Side-chain swaps in a minibinder against a thiamine-binding protein domain

The site on this target, a thiamine-binding protein domain-containing protein from a viral metagenome, mixes aliphatic and aromatic side chains with polar and acidic ones across helix, strand and loop. A binder has to cover the greasy parts without burying polar groups that lack a partner.

Target sequence: MYSILLAVKRPNVVDHDNVEKYDKLCRILEGLSRQNKSIRLFSESTILLPLDSGLQALADVVNAIGRLPYTYAIVTKEIQWHEATNKV

Starting minibinder, 89 residues: SKAGMRLVVSSKEAQKALKEFFKDLVKVSKKQKIKARALFTKQKDPETGEDIAVLDIELEANKKGLKKGSKVVEYEDEENEIYYYSNEN

Structure prediction before any mutation:
């Protein structure tokens, strides 16, 4: 089953209204990923939503994004995600 | 409240993935009885002439919709590649 990967760019700090909406979105995304372990939060505002985790989470994210611009990718379940940290 | 999104893709691989995403969305909406509307179309980009696929989605943003009865409507035009789904009152 397919998933959607959604990424929202942090707005310019001078756009005070958008910064407030963005901060609220980040809190909502954190809550969703904590509530459902199949939902992956890669950053404060980059979230992977499997459709089999339920359409309610997708609806909540889209509603929280509102008019904030975002990017997306339709990704297959076969994509494996690996964690890495580069040595400095 | 309603949550809407429009997904537009151009590459053949992305169009195939978007069509499969539509089918998966329909399957989940039916199984979980979640109110949704979705329209998949193929179009020509009026500015570039590029073949694109467009998926318009409208979802219910709160769980109150899950408790009401719903009616599934499906429409398919294979020739024009138009696919519509709704699960609403």
């Amino acid at each position: 089953m397919y998933s959607i990967l959604l990424a929202v760019k942090r707005p310019n700090v001078v756009d005070h209204d958008n910064v407030e909406k963005y901060d609220k979105l980040c809190r909502i995304l954190e809550g969703l990923s904590r509530q459902n372990k199949s939902i992956r939060l890669f950053s404060e505002s980059t979230i992977l939503l499997p459709l089999d985790s339920g359409l309610q989470a997708l609806a909540d994210v889209v509603n929280a994004i509102g008019r904030l611009p975002y990017t997306y990718a339709i990704v297959t379940k076969e994509i494996q995600w690996h964690e890495a940290t580069n040595k400095v | 409240s309603k949550a809407g999104m429009r997904l537009v893709v151009s590459s053949k691989e992305a169009q195939k993935a978007l069509k499969e995403f539509f089918k998966d969305l329909v399957k989940v909406s039916k199984k979980q009885k979640i109110k949704a509307r979705a329209l998949f179309t193929k179009q020509k980009d009026p500015e570039t002439g590029e073949d694109i696929a467009v998926l318009d989605i409208e979802l219910e943003a709160n769980k109150k919709g899950l408790k009401k009865g719903s009616k599934v409507v499906e429409y398919e035009d294979e020739e024009n590649e138009i696919y519509y789904y709704s699960n609403e009152n």

All structures and outcomes here come from comparing computed models, and none is measured. The parent is the best design so far. Swaps are always in the binder, and target residues are labelled as such.

1. The model suggests that V9W, E60I, A61H and N62E leave affinity far lower than before. In the parent, V9 grazes target Y72, and loop residues 60 to 62 skim target Q56, A59 and D60. The variant has no reliable placement, so crowding by the bulkier side chains is only a guess.

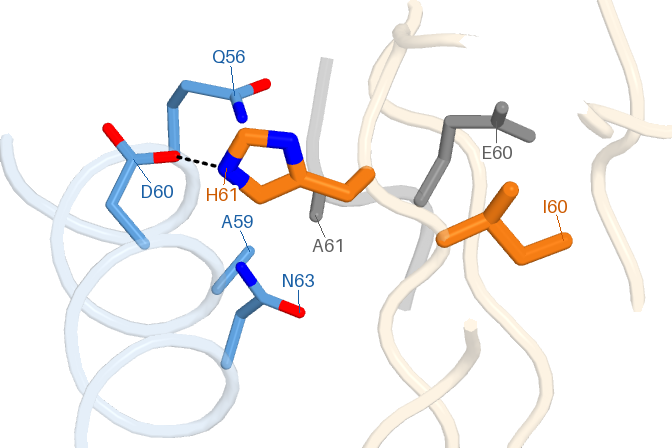
A61H and E60I beside target Q56, A59, D60 and N63, with old side chains gray, new ones orange and target residues blue. Dashes in these pictures mark polar contacts in a single prediction; a bond that most other predictions lack is treated as absent in the text.

2. The D24P, K63Q form is predicted to perform far worse than the parent. D24, in the first helix, rests against target M1 and hydrogen-bonds to the backbone of target Y2, while K63 only brushes target Q56. Proline cannot make that bond and tends to disrupt helices, which may be why no clear binding mode emerges.

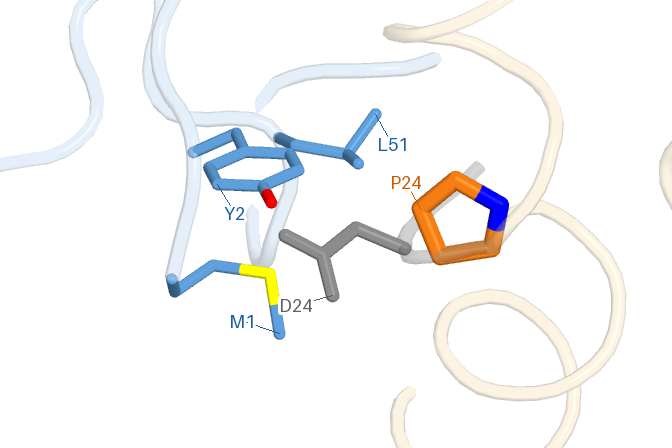
D24P beside target M1, Y2 and L51.

3. Compared with the parent, the binder carrying G4V and Q32F shows a large loss of predicted affinity. Strand residue G4 lies at the fringe of target V62, and helix residue Q32 at the fringe of target D52 and L55. These faint contacts do not explain why the variant cannot be placed.

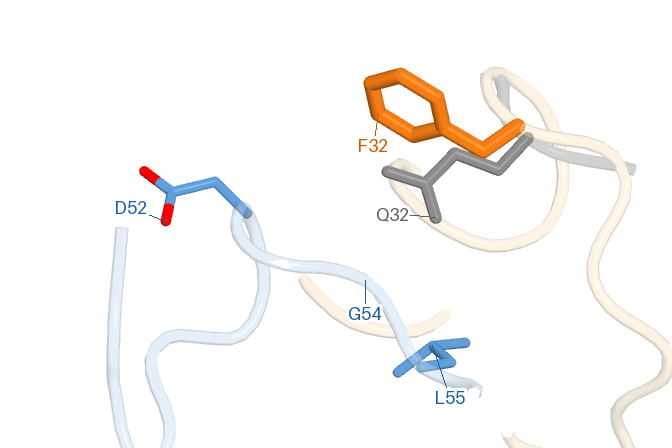
Q32F laid onto the parent's pose, near target D52, G54 and L55.

4. There is reason to expect that L7I, V9I, F21H and L59A make binding much weaker. F21 reaches from the first helix to target Y2, S3, I4, L51 and I74, L59 covers target L55, L58 and A59, and L7 meets target I4 and Y72. Polar histidine and small alanine plausibly give up much of this nonpolar burial, though the variant's arrangement is uncertain.

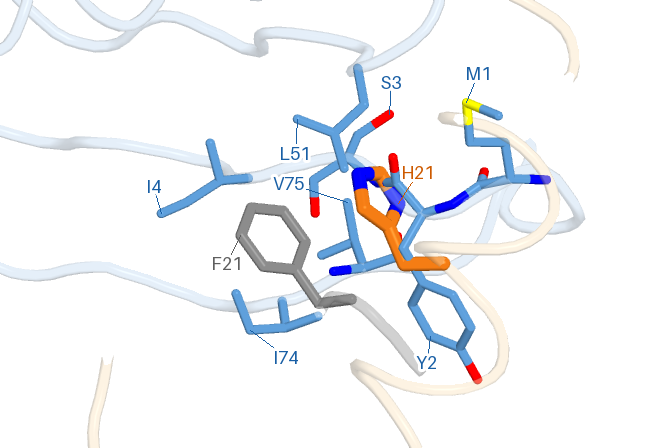
F21H laid onto the parent's pose, among target Y2, I4, L51 and I74.

5. The model suggests that K27L and L59R lower affinity sharply. K27 hardly reaches target M1, whereas L59, on the third strand, sits against a nonpolar face of the target helix. Burying arginine's charge there would be costly, a likely reason that no convincing complex forms.

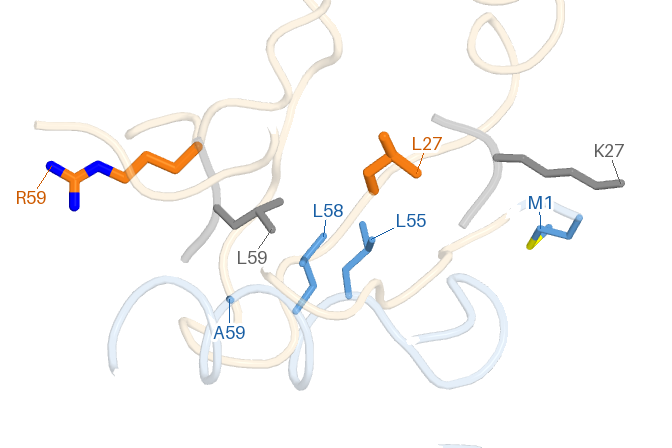
L59R and K27L laid onto the parent's pose, with target M1, L55, L58 and A59.

6. The S1G, G4Y, L25A form performs far worse than the parent in the model. S1 and G4 are marginal contacts, but helix residue L25 leans on target L55. Alanine may leave a gap there, although without a dependable pose the other swaps remain suspects.

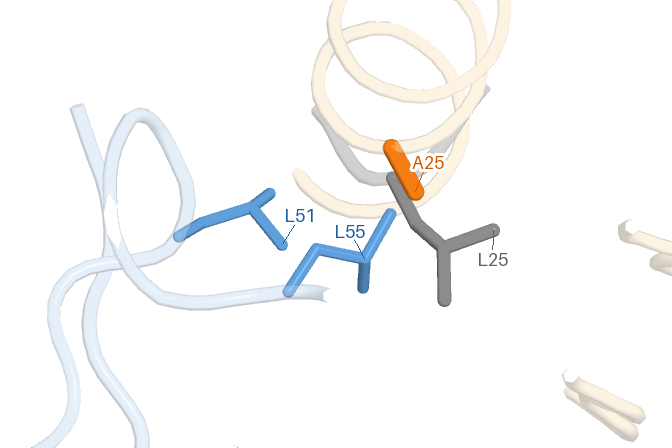
L25A beside target L51 and L55.

7. The binder carrying F21Q, D24E and K63F shows a steep loss of computed affinity, and its placement is unresolved. Glutamine puts an amide where the F21 ring meets target I4, L51 and I74. Glutamate keeps the charge of D24, but its extra length could misalign the bond to the backbone of target Y2.

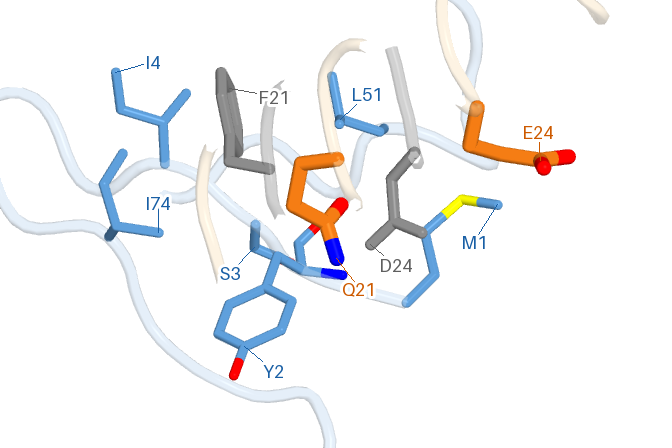
F21Q and D24E laid onto the parent's pose, with target M1, Y2, I4, L51 and I74.

8. A3P, V8F, E20K and S29W are expected to make binding much weaker. In the parent, A3 nestles against target A59, V62 and N63, V8 makes a backbone hydrogen bond to target Y72, E20 lies against target Y2, and S29 grazes target L55. Two large rings, a charge reversal and a proline arrive together, and no trustworthy structure separates their effects.

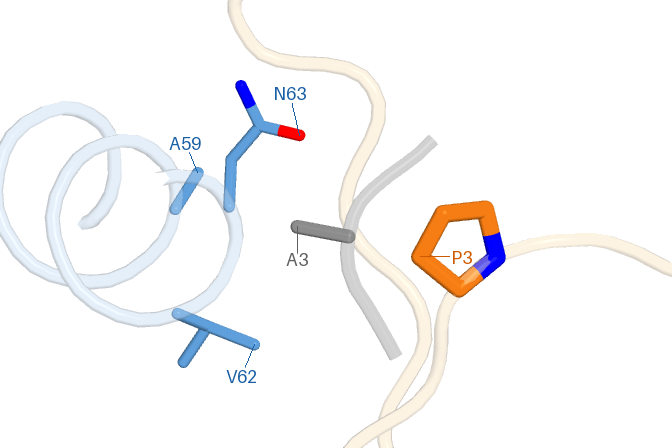
A3P laid onto the parent's pose, near target A59, V62 and N63.

9. The model suggests that V28I and E60Y leave affinity far lower, with no settled pose. Helix residue V28 fits among target M1, L51 and L55, where even one more carbon may be too much. Alternatively, the loop near target Q56 and A59 may not accept tyrosine.

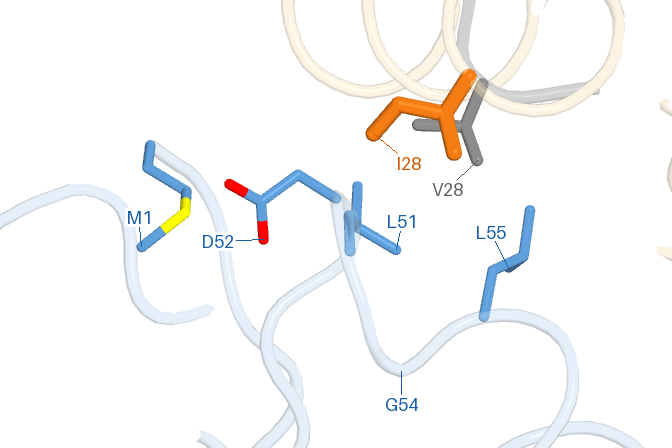
V28I among target M1, L51, D52 and L55.

10. The D24E, F40M, N62S form is predicted to fare far worse than the parent, and it docks unreliably. Lengthening D24 again may disturb its contacts with target M1 and Y2. N62 scarcely meets target Q56, and F40, on the second strand, has no lasting target contact but could matter to the fold.

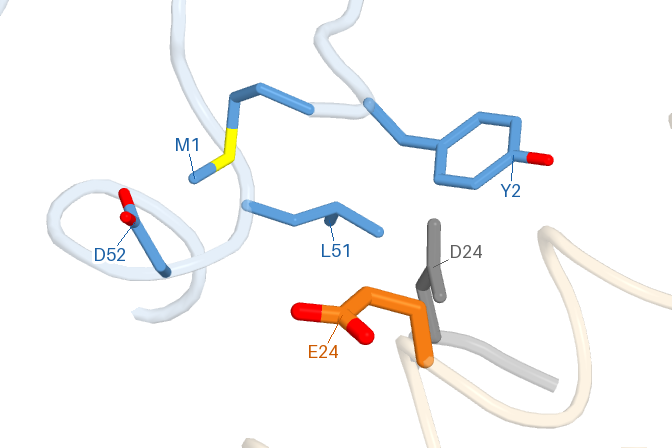
D24E beside target M1, Y2, L51 and D52.

11. Relative to the parent, the binder carrying S29W and L59F shows a large drop in modelled affinity. Both positions face target L55, S29 loosely and L59 closely. The new rings are hydrophobic, so the lack of a definite pose more likely reflects size or shape than polarity.

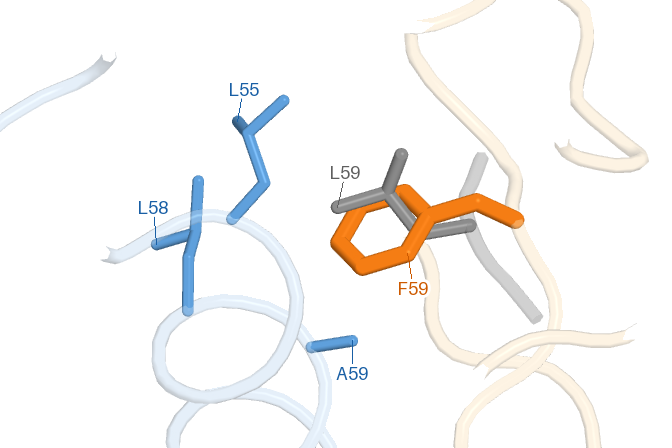
L59F beside target L55, L58 and A59.

12. There is reason to expect that F21I, D24P, E60D and K63I weaken binding greatly. Isoleucine lacks the flat ring that spans target Y2 to I74, proline removes the side-chain bond to target Y2, and the other swaps alter the loop near target Q56. No credible complex shows which matters most, and the starting design remains the parent.

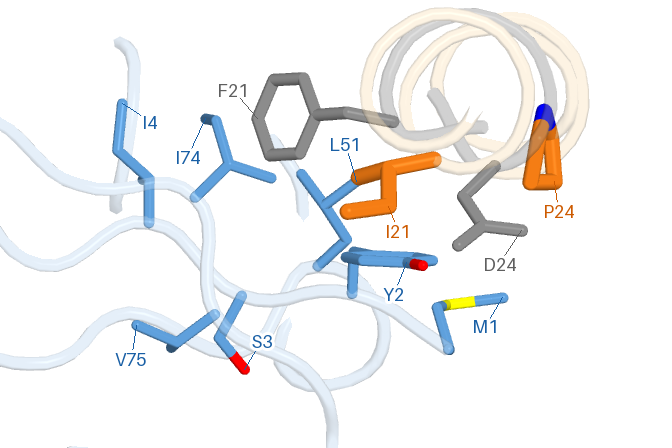
F21I and D24P laid onto the parent's pose, with target M1, Y2, I4, L51 and I74.

13. The model suggests that G4R and K33G leave affinity higher than before. R4 only grazes target V62, as glycine does, and loop position 33 has no persistent target contact in either form. The contacts do not explain the gain. Both swaps carry forward.

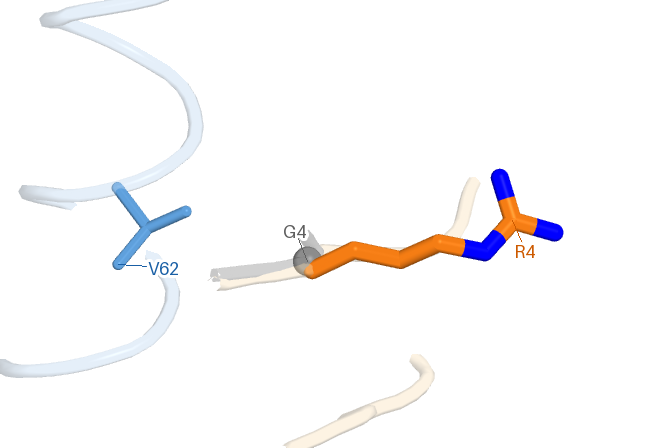
G4R beside target V62.

14. The L7M, A17G, R37K form is predicted to perform better than the parent. On the first strand, M7 keeps the contact with target Y72 and trades target I4 for I74. G17 gives up alanine's packing against target Y2 and I74, and position 37 stays out of the interface. Elsewhere, M5 gains target Y72, Q32 hydrogen-bonds to the backbone of target D52, E60 makes a backbone hydrogen bond to target Q56, and F21 loses target S3. Flexible methionine and a smaller helix residue may let the whole binder settle differently. All three swaps join the parent.

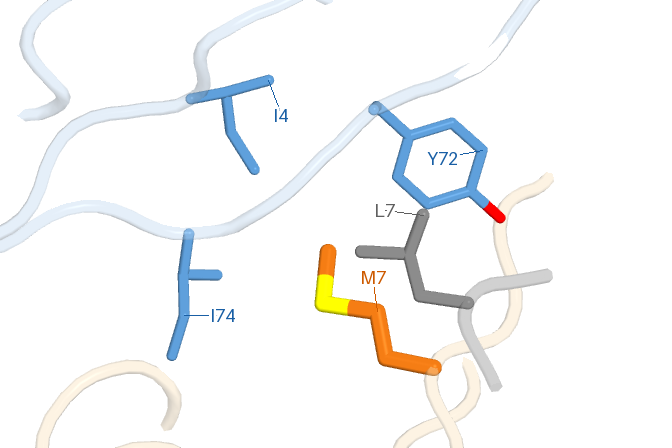
L7M beside target I4, Y72 and I74.

15. The binder carrying R6V, I34Y, L59V and E60R shows a large loss of predicted affinity. It sits differently on the target, without the backbone hydrogen bonds from R6 to target Y72 and from E60 to target Q56. Positions 34 and 59 both leave target L55, with Y34 now against target Y2 and T76, and V59 against target Y2 and L51. Reshaping this aliphatic pair may undo its fit to the target helix. The parent stays.

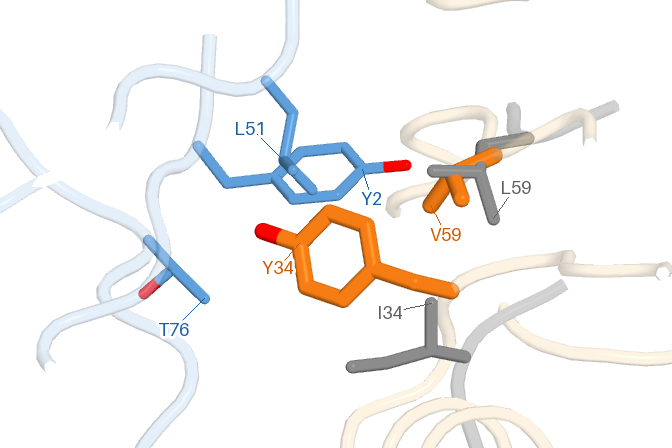
L59V and I34Y with target Y2, L51 and T76, the parent laid onto the variant's pose.

16. A3P, K19Y, E76Y and E81G are expected to make binding stronger. In the N-terminal loop, P3 keeps target A59 and V62 and adds target N63, while M7 loses target I74. The other three positions make no regular target contact. Proline may stiffen the loop and supply a compact nonpolar surface, but it is not tested alone, and trial 8 contains it with the opposite result. All four swaps carry forward.

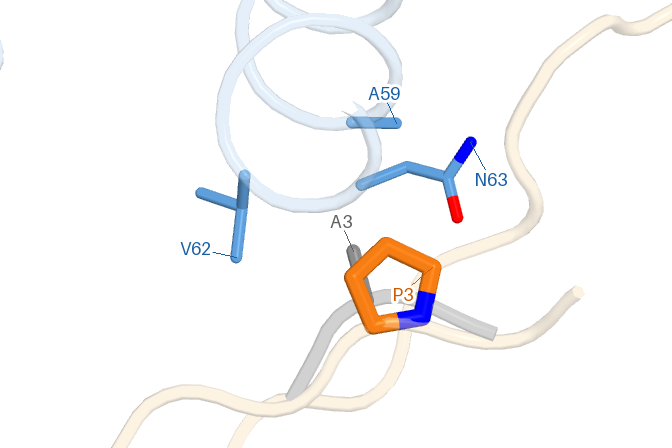
A3P beside target A59, V62 and N63.

17. The model suggests that P3Y and L18Q leave affinity far lower. The binder shifts, so that position 3 leaves target A59, V62 and N63 for target Y2. Helix position 18, formerly just touching target I74, now meets target A59 and N63. Tyrosine may be too large for the original spot, or glutamine may unsettle the binder's own packing. Neither is kept.

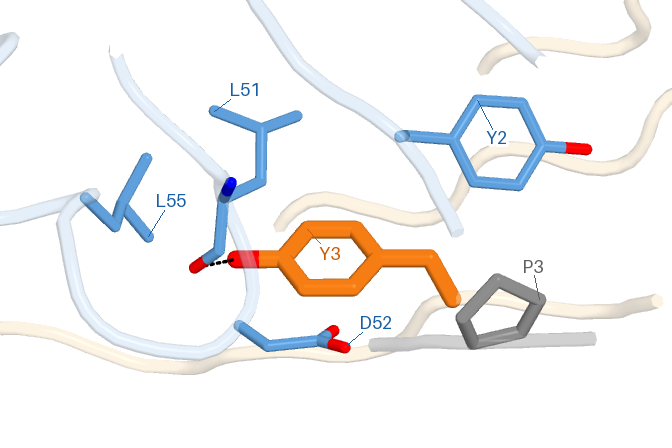
P3Y with target Y2, L51, D52 and L55, the parent laid onto the variant's pose.

18. The P3Q, L59Y, K63I form is predicted to perform far worse than the parent, and has no well-defined pose. Flexible, polar glutamine replaces the ring against target A59, V62 and N63, and K63I removes a charge near target Q56. Tyrosine brings bulk and a hydroxyl to target L55 and L58, where leucine probably fits better. The parent stays.

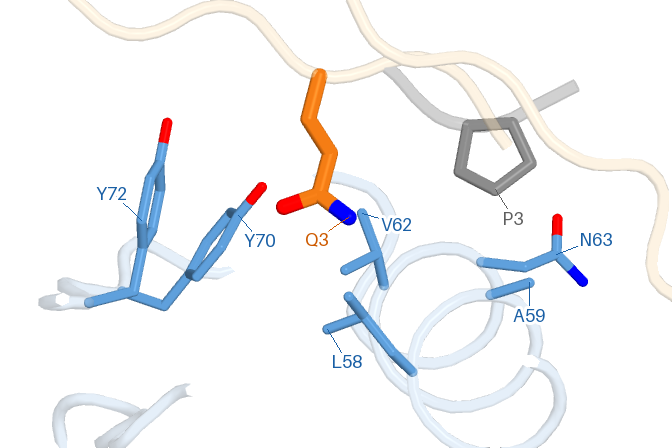
P3Q laid onto the parent's pose, near target L58, A59, V62 and N63.

The best design is the one from trial 16, which carries A3P, G4R, L7M, A17G, K19Y, K33G, R37K, E76Y and E81G. It is predicted to bind far better than the start, with a confidently modelled interface.

Final sequence: SKPRMRMVVSSKEAQKGLYEFFKDLVKVSKKQGIKAKALFTKQKDPETGEDIAVLDIELEANKKGLKKGSKVVEYYDEENGIYYYSNEN

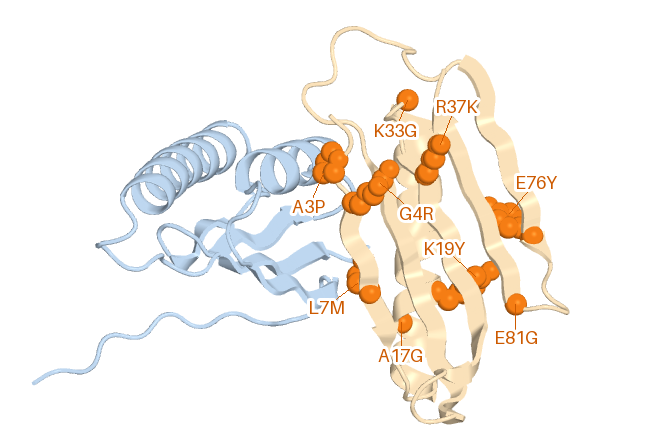
The whole final complex, with the target pale blue, the binder pale orange and side chains that differ from the start as orange spheres.

The predictions favor a closely fitted hydrophobic centre. Binder F21 supplies an aromatic ring for target Y2, I4, L51 and I74. Aliphatic L25, V28, I34 and L59 surround target L55, and L59 also covers target L58 and A59. Flexible, nonpolar M5 and M7 lie against target Y72, and compact P3 meets target A59, V62 and N63.

Around that centre, the favored design places hydrogen bonds. The short acid D24 and the amide Q32 reach the target backbone at Y2 and D52, and S1 bonds to target N63. Backbone bonds link R6, E60 and N62 to target Y72, Q56 and D60, respectively.

The predictions argue against replacing the F21 ring, lengthening D24 or making it proline, and putting smaller, aromatic or charged residues at binder position 59. Added bulk around target L55 and changes to binder loop 60 to 63 also appear only in losing designs. Every trial combines swaps, so these preferences are inferred from recurring patterns. The predicted gains all leave the central residues intact and change the rim or positions away from the interface.